# Tuning a nanobody against bacterial RuvB, one variant at a time

The target is a stretch of bacterial RuvB, the ATP-dependent DNA helicase subunit of the RuvABC resolvasome, which helps process Holliday junctions during DNA recombination. The sequence used may be only one domain of the protein.

Target sequence: MNPPTPSAANADFATTEAIAAITRITNGNFRLTTRLVDQIERVLEINQLSTVTKEVVEAARENLVIGIM

The binder is a 116-residue nanobody (VHH), which meets the target through its three variable loops, CDR1, CDR2 and CDR3.

Starting binder: QVQLVESGGGLVQPGGRLRLSCAASGFKFFIIIMQWYRQSPGTERELVAAIVLATGTTDYGDSVKGRFTISRDNAKTTVYLEMNSLKPEDTATYYCSARHFMRDYWGRGTQVTVSS

Folding the sequences together gives this model.
Amino acid sequence: MNPPTPSAANADFATTEAIAAITRITNGNFRLTTRLVDQIERVLEINQLSTVTKEVVEAARENLVIGIM
Amino acid sequence: QVQLVESGGGLVQPGGRLRLSCAASGFKFFIIIMQWYRQSPGTERELVAAIVLATGTTDYGDSVKGRFTISRDNAKTTVYLEMNSLKPEDTATYYCSARHFMRDYWGRGTQVTVSS
Repeated sequence: MNPPTPSAANADFATTEAIAAITRITNGNFRLTTRLVDQIERVLEINQLSTVTKEVVEAARENLVIGIM
Repeated sequence: QVQLVESGGGLVQPGGRLRLSCAASGFKFFIIIMQWYRQSPGTERELVAAIVLATGTTDYGDSVKGRFTISRDNAKTTVYLEMNSLKPEDTATYYCSARHFMRDYWGRGTQVTVSS
């Protein structure tokens, strides 16, 4: 039986590595960031995840590149 | 209940300043993007400012660049719009919007009137 691990607050929904990945992929482009976020949300829903990890961001990026929506 | 609550609107003289707030509540998951729109009578609703909460990435309408600043307080899921150098043409109803899982949610709006 594990002690509860603190989860990110709603404001801390993404890991530092995930935020860095989003920034690197989008380079501050708001439109591209919006499109990437849409894919991040889809990856979270499909996999029943509640935290944006680097792996989630990379999966979302791949969906964006190959046009899977 | 999903809610977006705007506050801070009012009557101000040209050249004045106002700060709008939008507090989000009732969302099950985090909100990544929040926005301010405005609409004056006889016009279409226009984007004023937007922010990605996770990264702090911002976007501004051309008519407000350099005068308005959007900011965030992620702990409260709240965004702010600092409005400086206000002009009569900034008079409008200002709406907060959140994009959440590909849906757009809207507040009821707050009136900003810039007049002598």

Residues are numbered sequentially along each chain as shown, not by an antibody scheme. Every pose, contact and outcome below was computed by a model; none was measured in a laboratory.

## The site on the target

The modelled site is a mostly helical surface with two characters. One part is greasy: the target's Phe13, Phe30, Val37, Leu44 and Val52. The other is charged: the target's Asp38, Glu41 and Glu45, with Arg42 among them. In the starting pose, the binder's CDR1 and CDR2 covered the greasy part, while CDR3 sat over the charged helix.

## CDR2 over Phe30, CDR3 over the acidic helix

The first variant was A50L + A54Y, both in CDR2. In the starting binder, Ala50 rested on the target's Phe30 and Ala54 on its Phe13. Under A50L + A54Y, the predicted affinity of this binder moved sharply downward, and the starting design stayed the running best. The model found no reliable placement for either new side chain. Tyr is much bulkier than Ala, so crowding at position 54 is a possible reason.

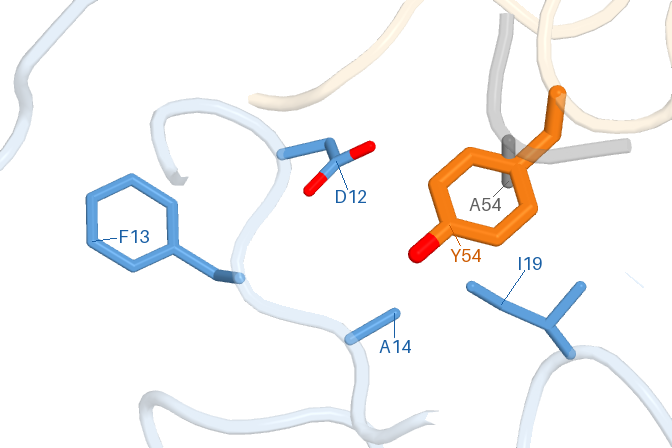
A54Y in close-up, with the old side chain in gray, the new one in orange and the target's Asp12, Phe13, Ala14 and Ile19 in blue. These views use one predicted model apiece and draw its polar contacts as dashes; the description keeps to bonds found in a majority of the models.

Next came I51W + H100F. Ile51, in CDR2, only grazed the target's Phe30, and His100, in CDR3, only grazed Glu41. Binding of the binder after I51W + H100F was predicted to be far worse than that of the running best, so neither mutation was kept. Again the model gave no trustworthy pose. Trp is far larger than Ile, which may have disturbed the loop, but the contacts can't confirm that.

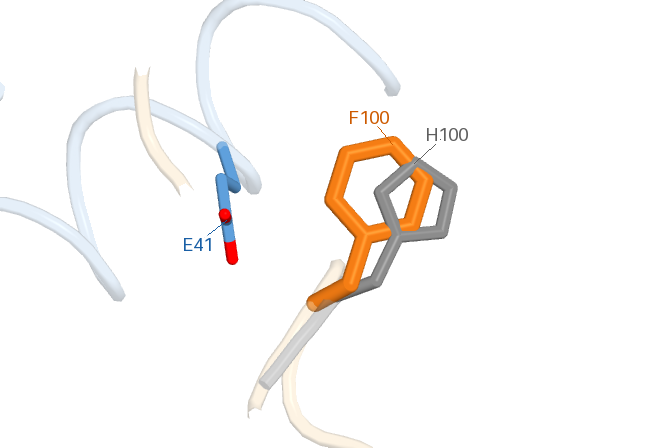
H100F in close-up, beside the target's Glu41.

The third variant was D59Q + R99N. The binder's Asp59, in CDR2, lay against the target's Phe30, and its Arg99, in CDR3, formed a salt bridge with Asp38. When D59Q + R99N was introduced, the modelled complex with the target was much weaker, and the running best stood. No dependable pose emerged. Asn has no charge to offer Asp38, so losing the salt bridge is a likely contributor, though D59Q changed at the same time.

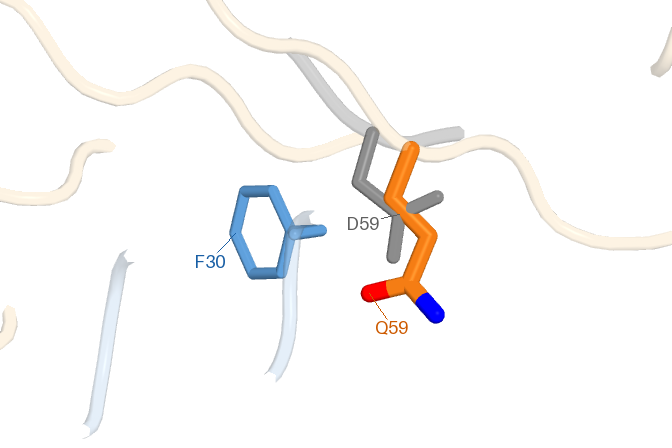
D59Q in close-up, beside the target's Phe30.

## The CDR1 edge and the pocket around Phe13

Then F30Y + T58I. The binder's Phe30, in CDR1, packed against the target's Phe13, Leu44 and Val52; Thr58, in CDR2, just brushed the target's Phe30. F30Y + T58I, binder against the target: predicted to be about level with the running best, which was left unchanged. The pose shifted. Tyr30 touched Asp12 and Phe13, and Ile58 still only brushed Phe30. Ile31 picked up Ala14 and Val52, while Ile32 lost Val37 and Ala54 lost Phe13. These gains and losses may roughly have cancelled.

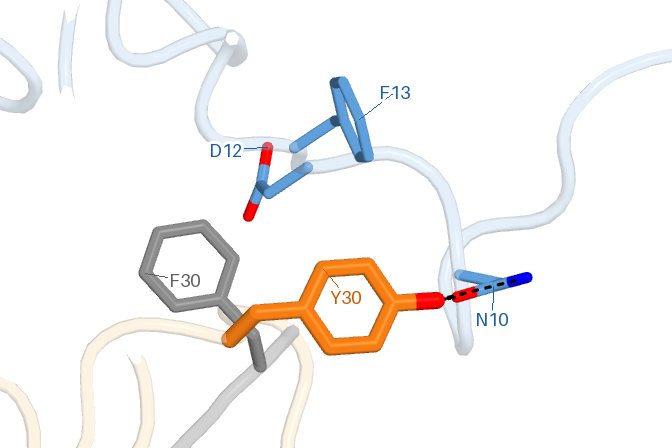
F30Y in close-up, the old binder laid onto the new pose, with the target's Asn10, Asp12 and Phe13.

The next pair was F29I + A54I. Phe29, in CDR1, made only slight contact with the target's Leu49, and Ala54 sat on Phe13. Under F29I + A54I, predicted affinity for the target went up, and this variant became the running best. Ile29 now packed on Phe13, and Ile54 reached Phe13, Ala14 and Ile22. Ile31 gained Glu41 and Val52, although the binder's Phe30 let go of Leu44 and Val52, and Ile32 of Val37. Ile has more greasy surface than Ala, which probably suits the pocket around Phe13; the separate share of F29I is unknown.

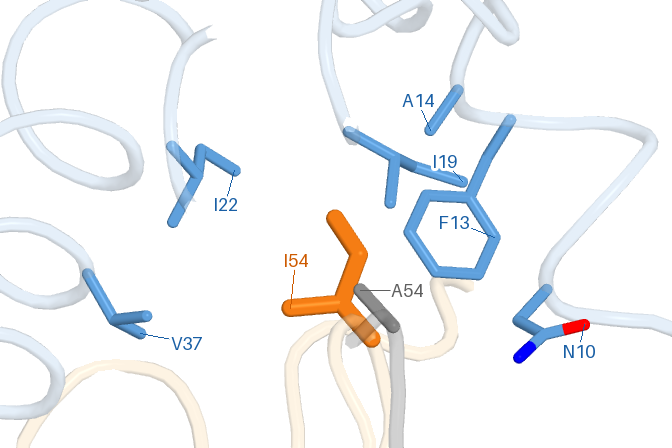
A54I in close-up, among the target's Asn10, Phe13, Ala14, Ile19, Ile22 and Val37.

## CDR3 beside Glu41, CDR2 beside Phe30

F101L + M102R changed two neighbors in CDR3. Phe101 packed on the target's Glu41 and Glu45 and hydrogen-bonded to Glu41 through its backbone; Met102 packed on Asp38. The F101L + M102R variant looked, by prediction, like a worse binder than the running best, and was dropped. Leu101 kept the backbone hydrogen bond but lost its side-chain packing. Arg102 formed a backbone hydrogen bond to Glu41 and sat near the like-charged Arg42, while Ile31 gained Ile40. The smaller, non-aromatic Leu probably covered less of the helix.

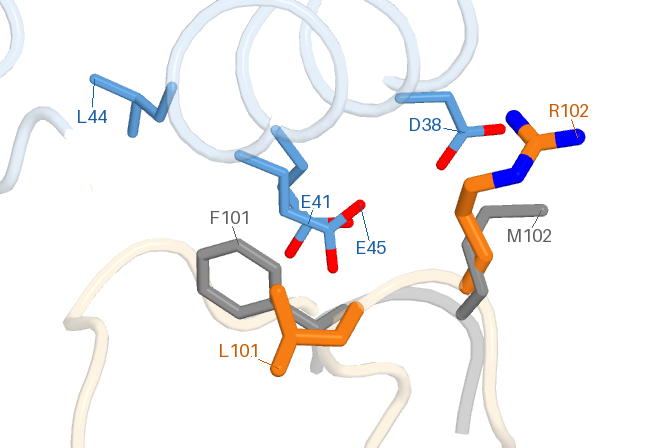
M102R and F101L in close-up, with the target's Asp38, Glu41, Leu44 and Glu45.

D59G + R99T returned to two positions already tried. Asp59 still lay on the target's Phe30, and Arg99 still paired with Asp38. Under D59G + R99T, the expected affinity of this binder moved far downward, so the running best held. The model could not place either residue with confidence. Thr, like Asn, has no positive charge for Asp38, though the change at 59 again clouds the cause.

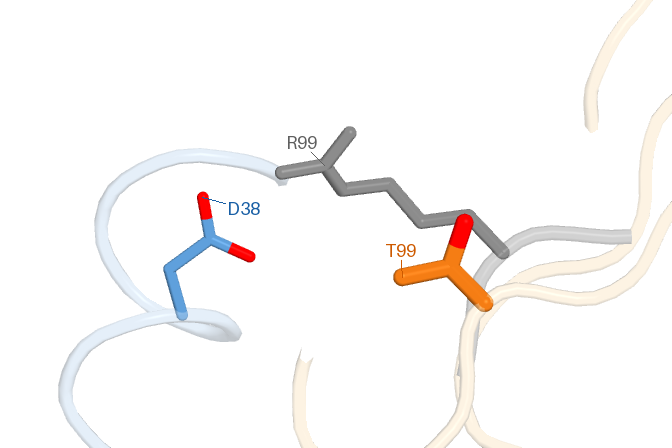
R99T in close-up, beside the target's Asp38.

I51F + V52I came next, both in CDR2. Ile51 only skimmed the target's Phe30, while Val52 packed on Phe30 and Thr33. Binding of the binder after I51F + V52I was predicted to be far worse than that of the running best, and neither mutation was carried on. Ile52 kept both of Val52's contacts, but Phe51 had no stable contact and Thr57 lost Gly28. A larger ring at 51 may fit poorly, though these few changes don't explain so large a drop.

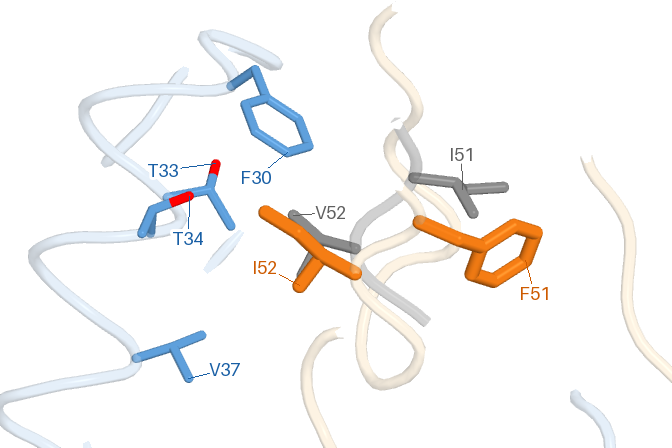
V52I and I51F in close-up, with the target's Phe30, Thr33, Thr34 and Val37.

D59W + F101Y put a new side chain in each of two loops. Asp59 packed on the target's Phe30; Phe101 covered Glu41 and Glu45 and held its backbone hydrogen bond to Glu41. When D59W + F101Y was introduced, the modelled complex with the target was weaker, and the running best remained. Trp59 and Tyr101 kept all those contacts, yet the pose shifted. Ile31 lost Glu41 and Val52, and Val52 of the binder lost Phe30. Ile32 gained Val37 and Glu41, and Leu47 gained Phe30. Bulky Trp59 may have pushed the binder over.

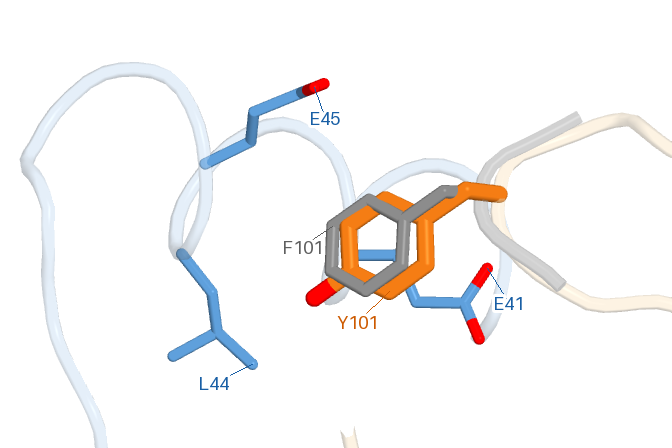
F101Y in close-up, with the target's Glu41, Leu44 and Glu45.

I54S + F101D made two greasy positions polar. Ile54 was packed against Phe13, Ala14 and Ile22, and Phe101 against Glu41 and Glu45. I54S + F101D, binder against the target: a large predicted regression from the running best, which was retained. No reliable pose survived. Asp101 would put a negative charge beside two acidic residues, and Ser54 would give the greasy pocket little to hold, so either could be responsible.

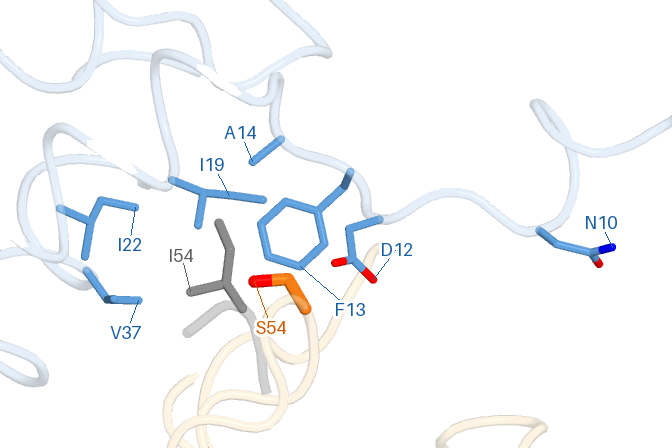
I54S in close-up, among the target's Asn10, Asp12, Phe13, Ala14, Ile19, Ile22 and Val37.

## The middle of CDR1

I31L + A50L paired CDR1 with CDR2. Ile31 touched the target's Phe13, Val37, Glu41 and Val52, and Ala50 packed on Phe30. Under I31L + A50L, predicted affinity for the target went down steeply, and the running best was untouched. Leu50 still packed on Phe30, but Leu31 kept only a faint touch on Phe13. The pose shifted, and Val52 and Thr57 of the binder both lost Phe30. Leu is as greasy as Ile and the same size, so the different shape may matter at 31.

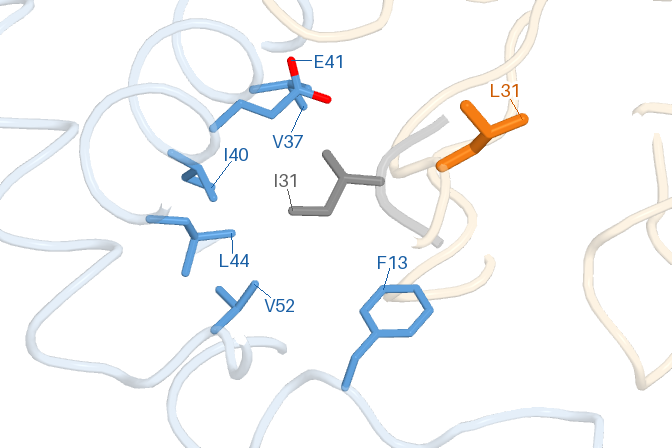
I31L in close-up, among the target's Phe13, Val37, Ile40, Glu41, Leu44 and Val52.

I31L + I33G kept the work within CDR1. Ile31 made the same four contacts, and Ile33 packed on Thr34. The I31L + I33G variant looked, by prediction, like a far worse binder than the running best, and it was set aside. Neither new residue held a stable contact. Gly has no side chain to pack on Thr34, which probably hurt, but I31L was present too.

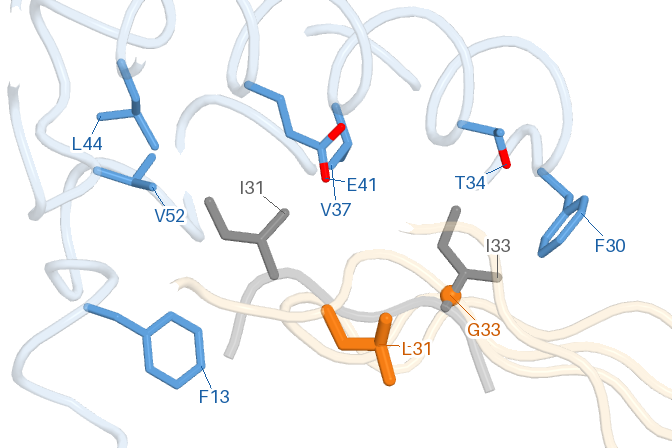
I31L and I33G in close-up, with the target's Phe13, Phe30, Thr34, Val37, Glu41, Leu44 and Val52.

F30L + D59E followed. The binder's Phe30 packed on the target's Asn10 and Phe13, and Asp59 on the target's Phe30. Under F30L + D59E, the predicted affinity of this binder moved upward, and the pair entered the running best. Leu30 kept Phe13, and Glu59 kept Phe30. The contacts barely changed and don't explain the gain; all that is plain is that both swaps preserved character, greasy for greasy and acid for acid.

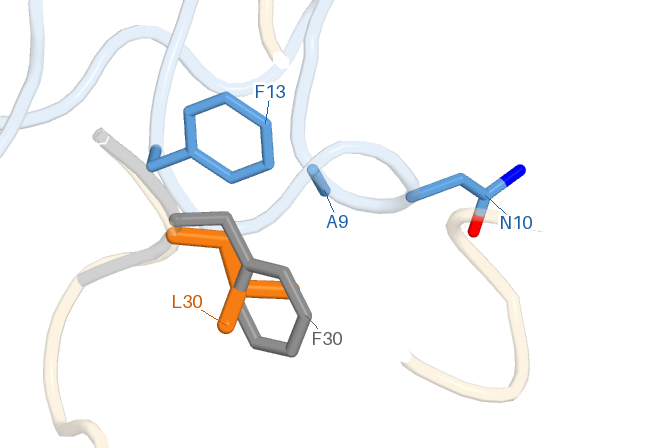
F30L in close-up, with the target's Ala9, Asn10 and Phe13.

## Both ends of the interface together

A50E + M102R added one charge of each sign. Ala50 lay on the target's Phe30, and Met102 on Asp38. Binding of the binder after A50E + M102R was predicted to be on par with that of the running best, so the change was not adopted. Glu50 still packed on Phe30, and Arg102 formed salt bridges with Glu41 and Glu45. The new charge pairing may have been offset elsewhere, but the contacts don't show where.

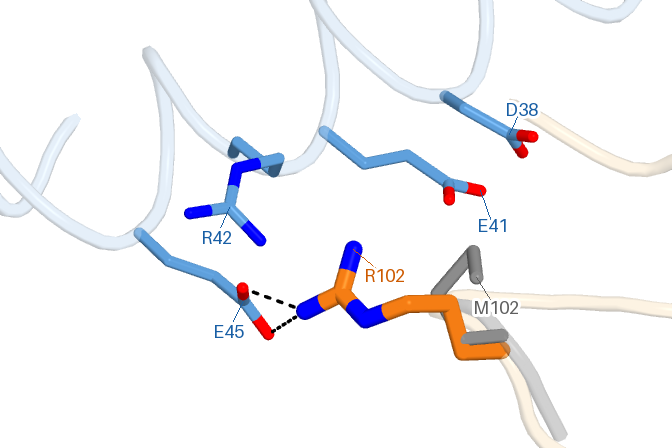
M102R in close-up, with the target's Asp38, Glu41, Arg42 and Glu45.

I54L + T55F altered adjacent CDR2 residues. Ile54 packed on Phe13, Ala14, Ile19, Ile22 and Val52, and Thr55 on Ile22. When I54L + T55F was introduced, the modelled complex with the target was much weaker, and the running best stayed put. Leu54 kept only Phe13. Phe55 held Ile22 and added Ile19, Met102 gained a backbone hydrogen bond to Glu41, and Ile31 lost Glu41. Leu's different shape may fill the pocket less well than Ile's, although T55F could share the blame.

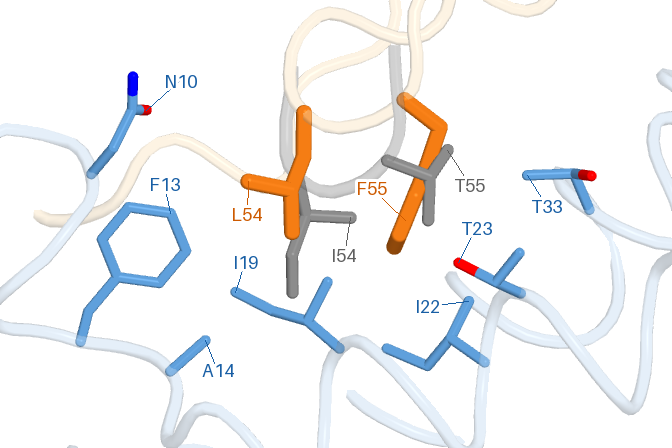
I54L and T55F in close-up, with the target's Asn10, Phe13, Ala14, Ile19, Ile22, Thr23 and Thr33.

I31V + M102R came after that. Ile31 now packed on Glu41 and Val52, and Met102 on Asp38. I31V + M102R, binder against the target: a predicted improvement on the running best, whose place it took. Val31 packed on Phe13 and Glu41. Arg102 made a salt bridge with Glu45 and packed on Arg42 despite the like charge, and Phe101 gained Leu44. Attraction between Arg102 and Glu45 probably helped, but the pair was not separated.

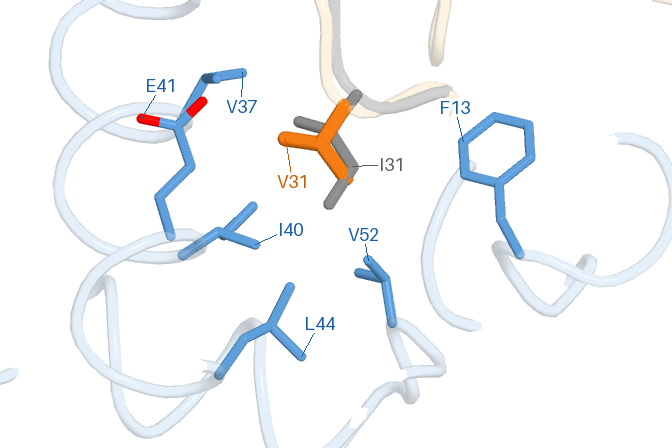
I31V in close-up, among the target's Phe13, Val37, Ile40, Glu41, Leu44 and Val52.

Last was L30P + F101L. Leu30 packed on Asn10 and Phe13; Phe101 packed on Glu41, Leu44 and Glu45, with its backbone hydrogen bond to Glu41. Under L30P + F101L, expected affinity for the target went down, and both mutations were rejected. Pro30 touched Phe13 and Ser50, and Leu101 lost only Leu44. The pose shifted: Ile29 traded Phe13 for Leu44 and Glu45, Val31 lost Phe13 and Glu41, and Ile32 gained Val37. Pro is rigid and may have reshaped CDR1.

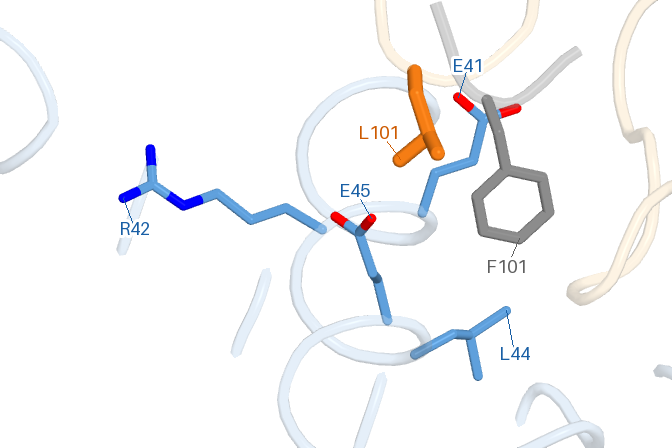
F101L in close-up, with the target's Glu41, Arg42, Leu44 and Glu45.

The overall best was therefore the I31V + M102R variant, which also carried F29I, A54I, F30L and D59E. It was predicted to be far better than the starting binder.

Final binder: QVQLVESGGGLVQPGGRLRLSCAASGFKILVIIMQWYRQSPGTERELVAAIVLITGTTEYGDSVKGRFTISRDNAKTTVYLEMNSLKPEDTATYYCSARHFRRDYWGRGTQVTVSS

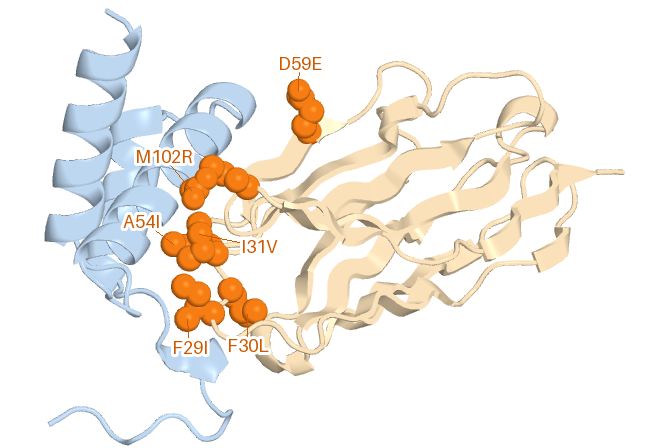
The whole final complex, target in pale blue and binder in pale orange, with the side chains that differ from the start as orange spheres.

## What this target wants from a binder

The predictions favor a greasy CDR1 and CDR2 set against a charged CDR3. Position 54 carries the pocket around the target's Phe13, and Ile was the favored side chain there; Tyr, Ser and Leu all appeared in much weaker variants, each with a partner mutation. In CDR1, Ile29, Leu30 and Val31 made up the favored set. Leu at 31 fared badly twice, and Pro at 30 came with a loss.

Around the target's Phe30, the predictions favor small Ala at 50, although Glu was tolerated in one pair, so size alone isn't the rule. They favor an acid at 59, where Glu did well and Gln, Gly and Trp did not, for reasons the contacts leave open. Large aromatics at 51 are best avoided.

On the acidic helix, keep Arg99 for Asp38 and Phe101 for Glu41, Leu44 and Glu45. Leu, Tyr and Asp at 101 all came with losses, the largest with Asp. Arg at 102 can pair with Glu45, but its predicted value depended on its partners: worse beside F101L, neutral beside A50E and better beside I31V. Since mutations were made in pairs, each of these lessons is a lead to test singly, not a settled rule.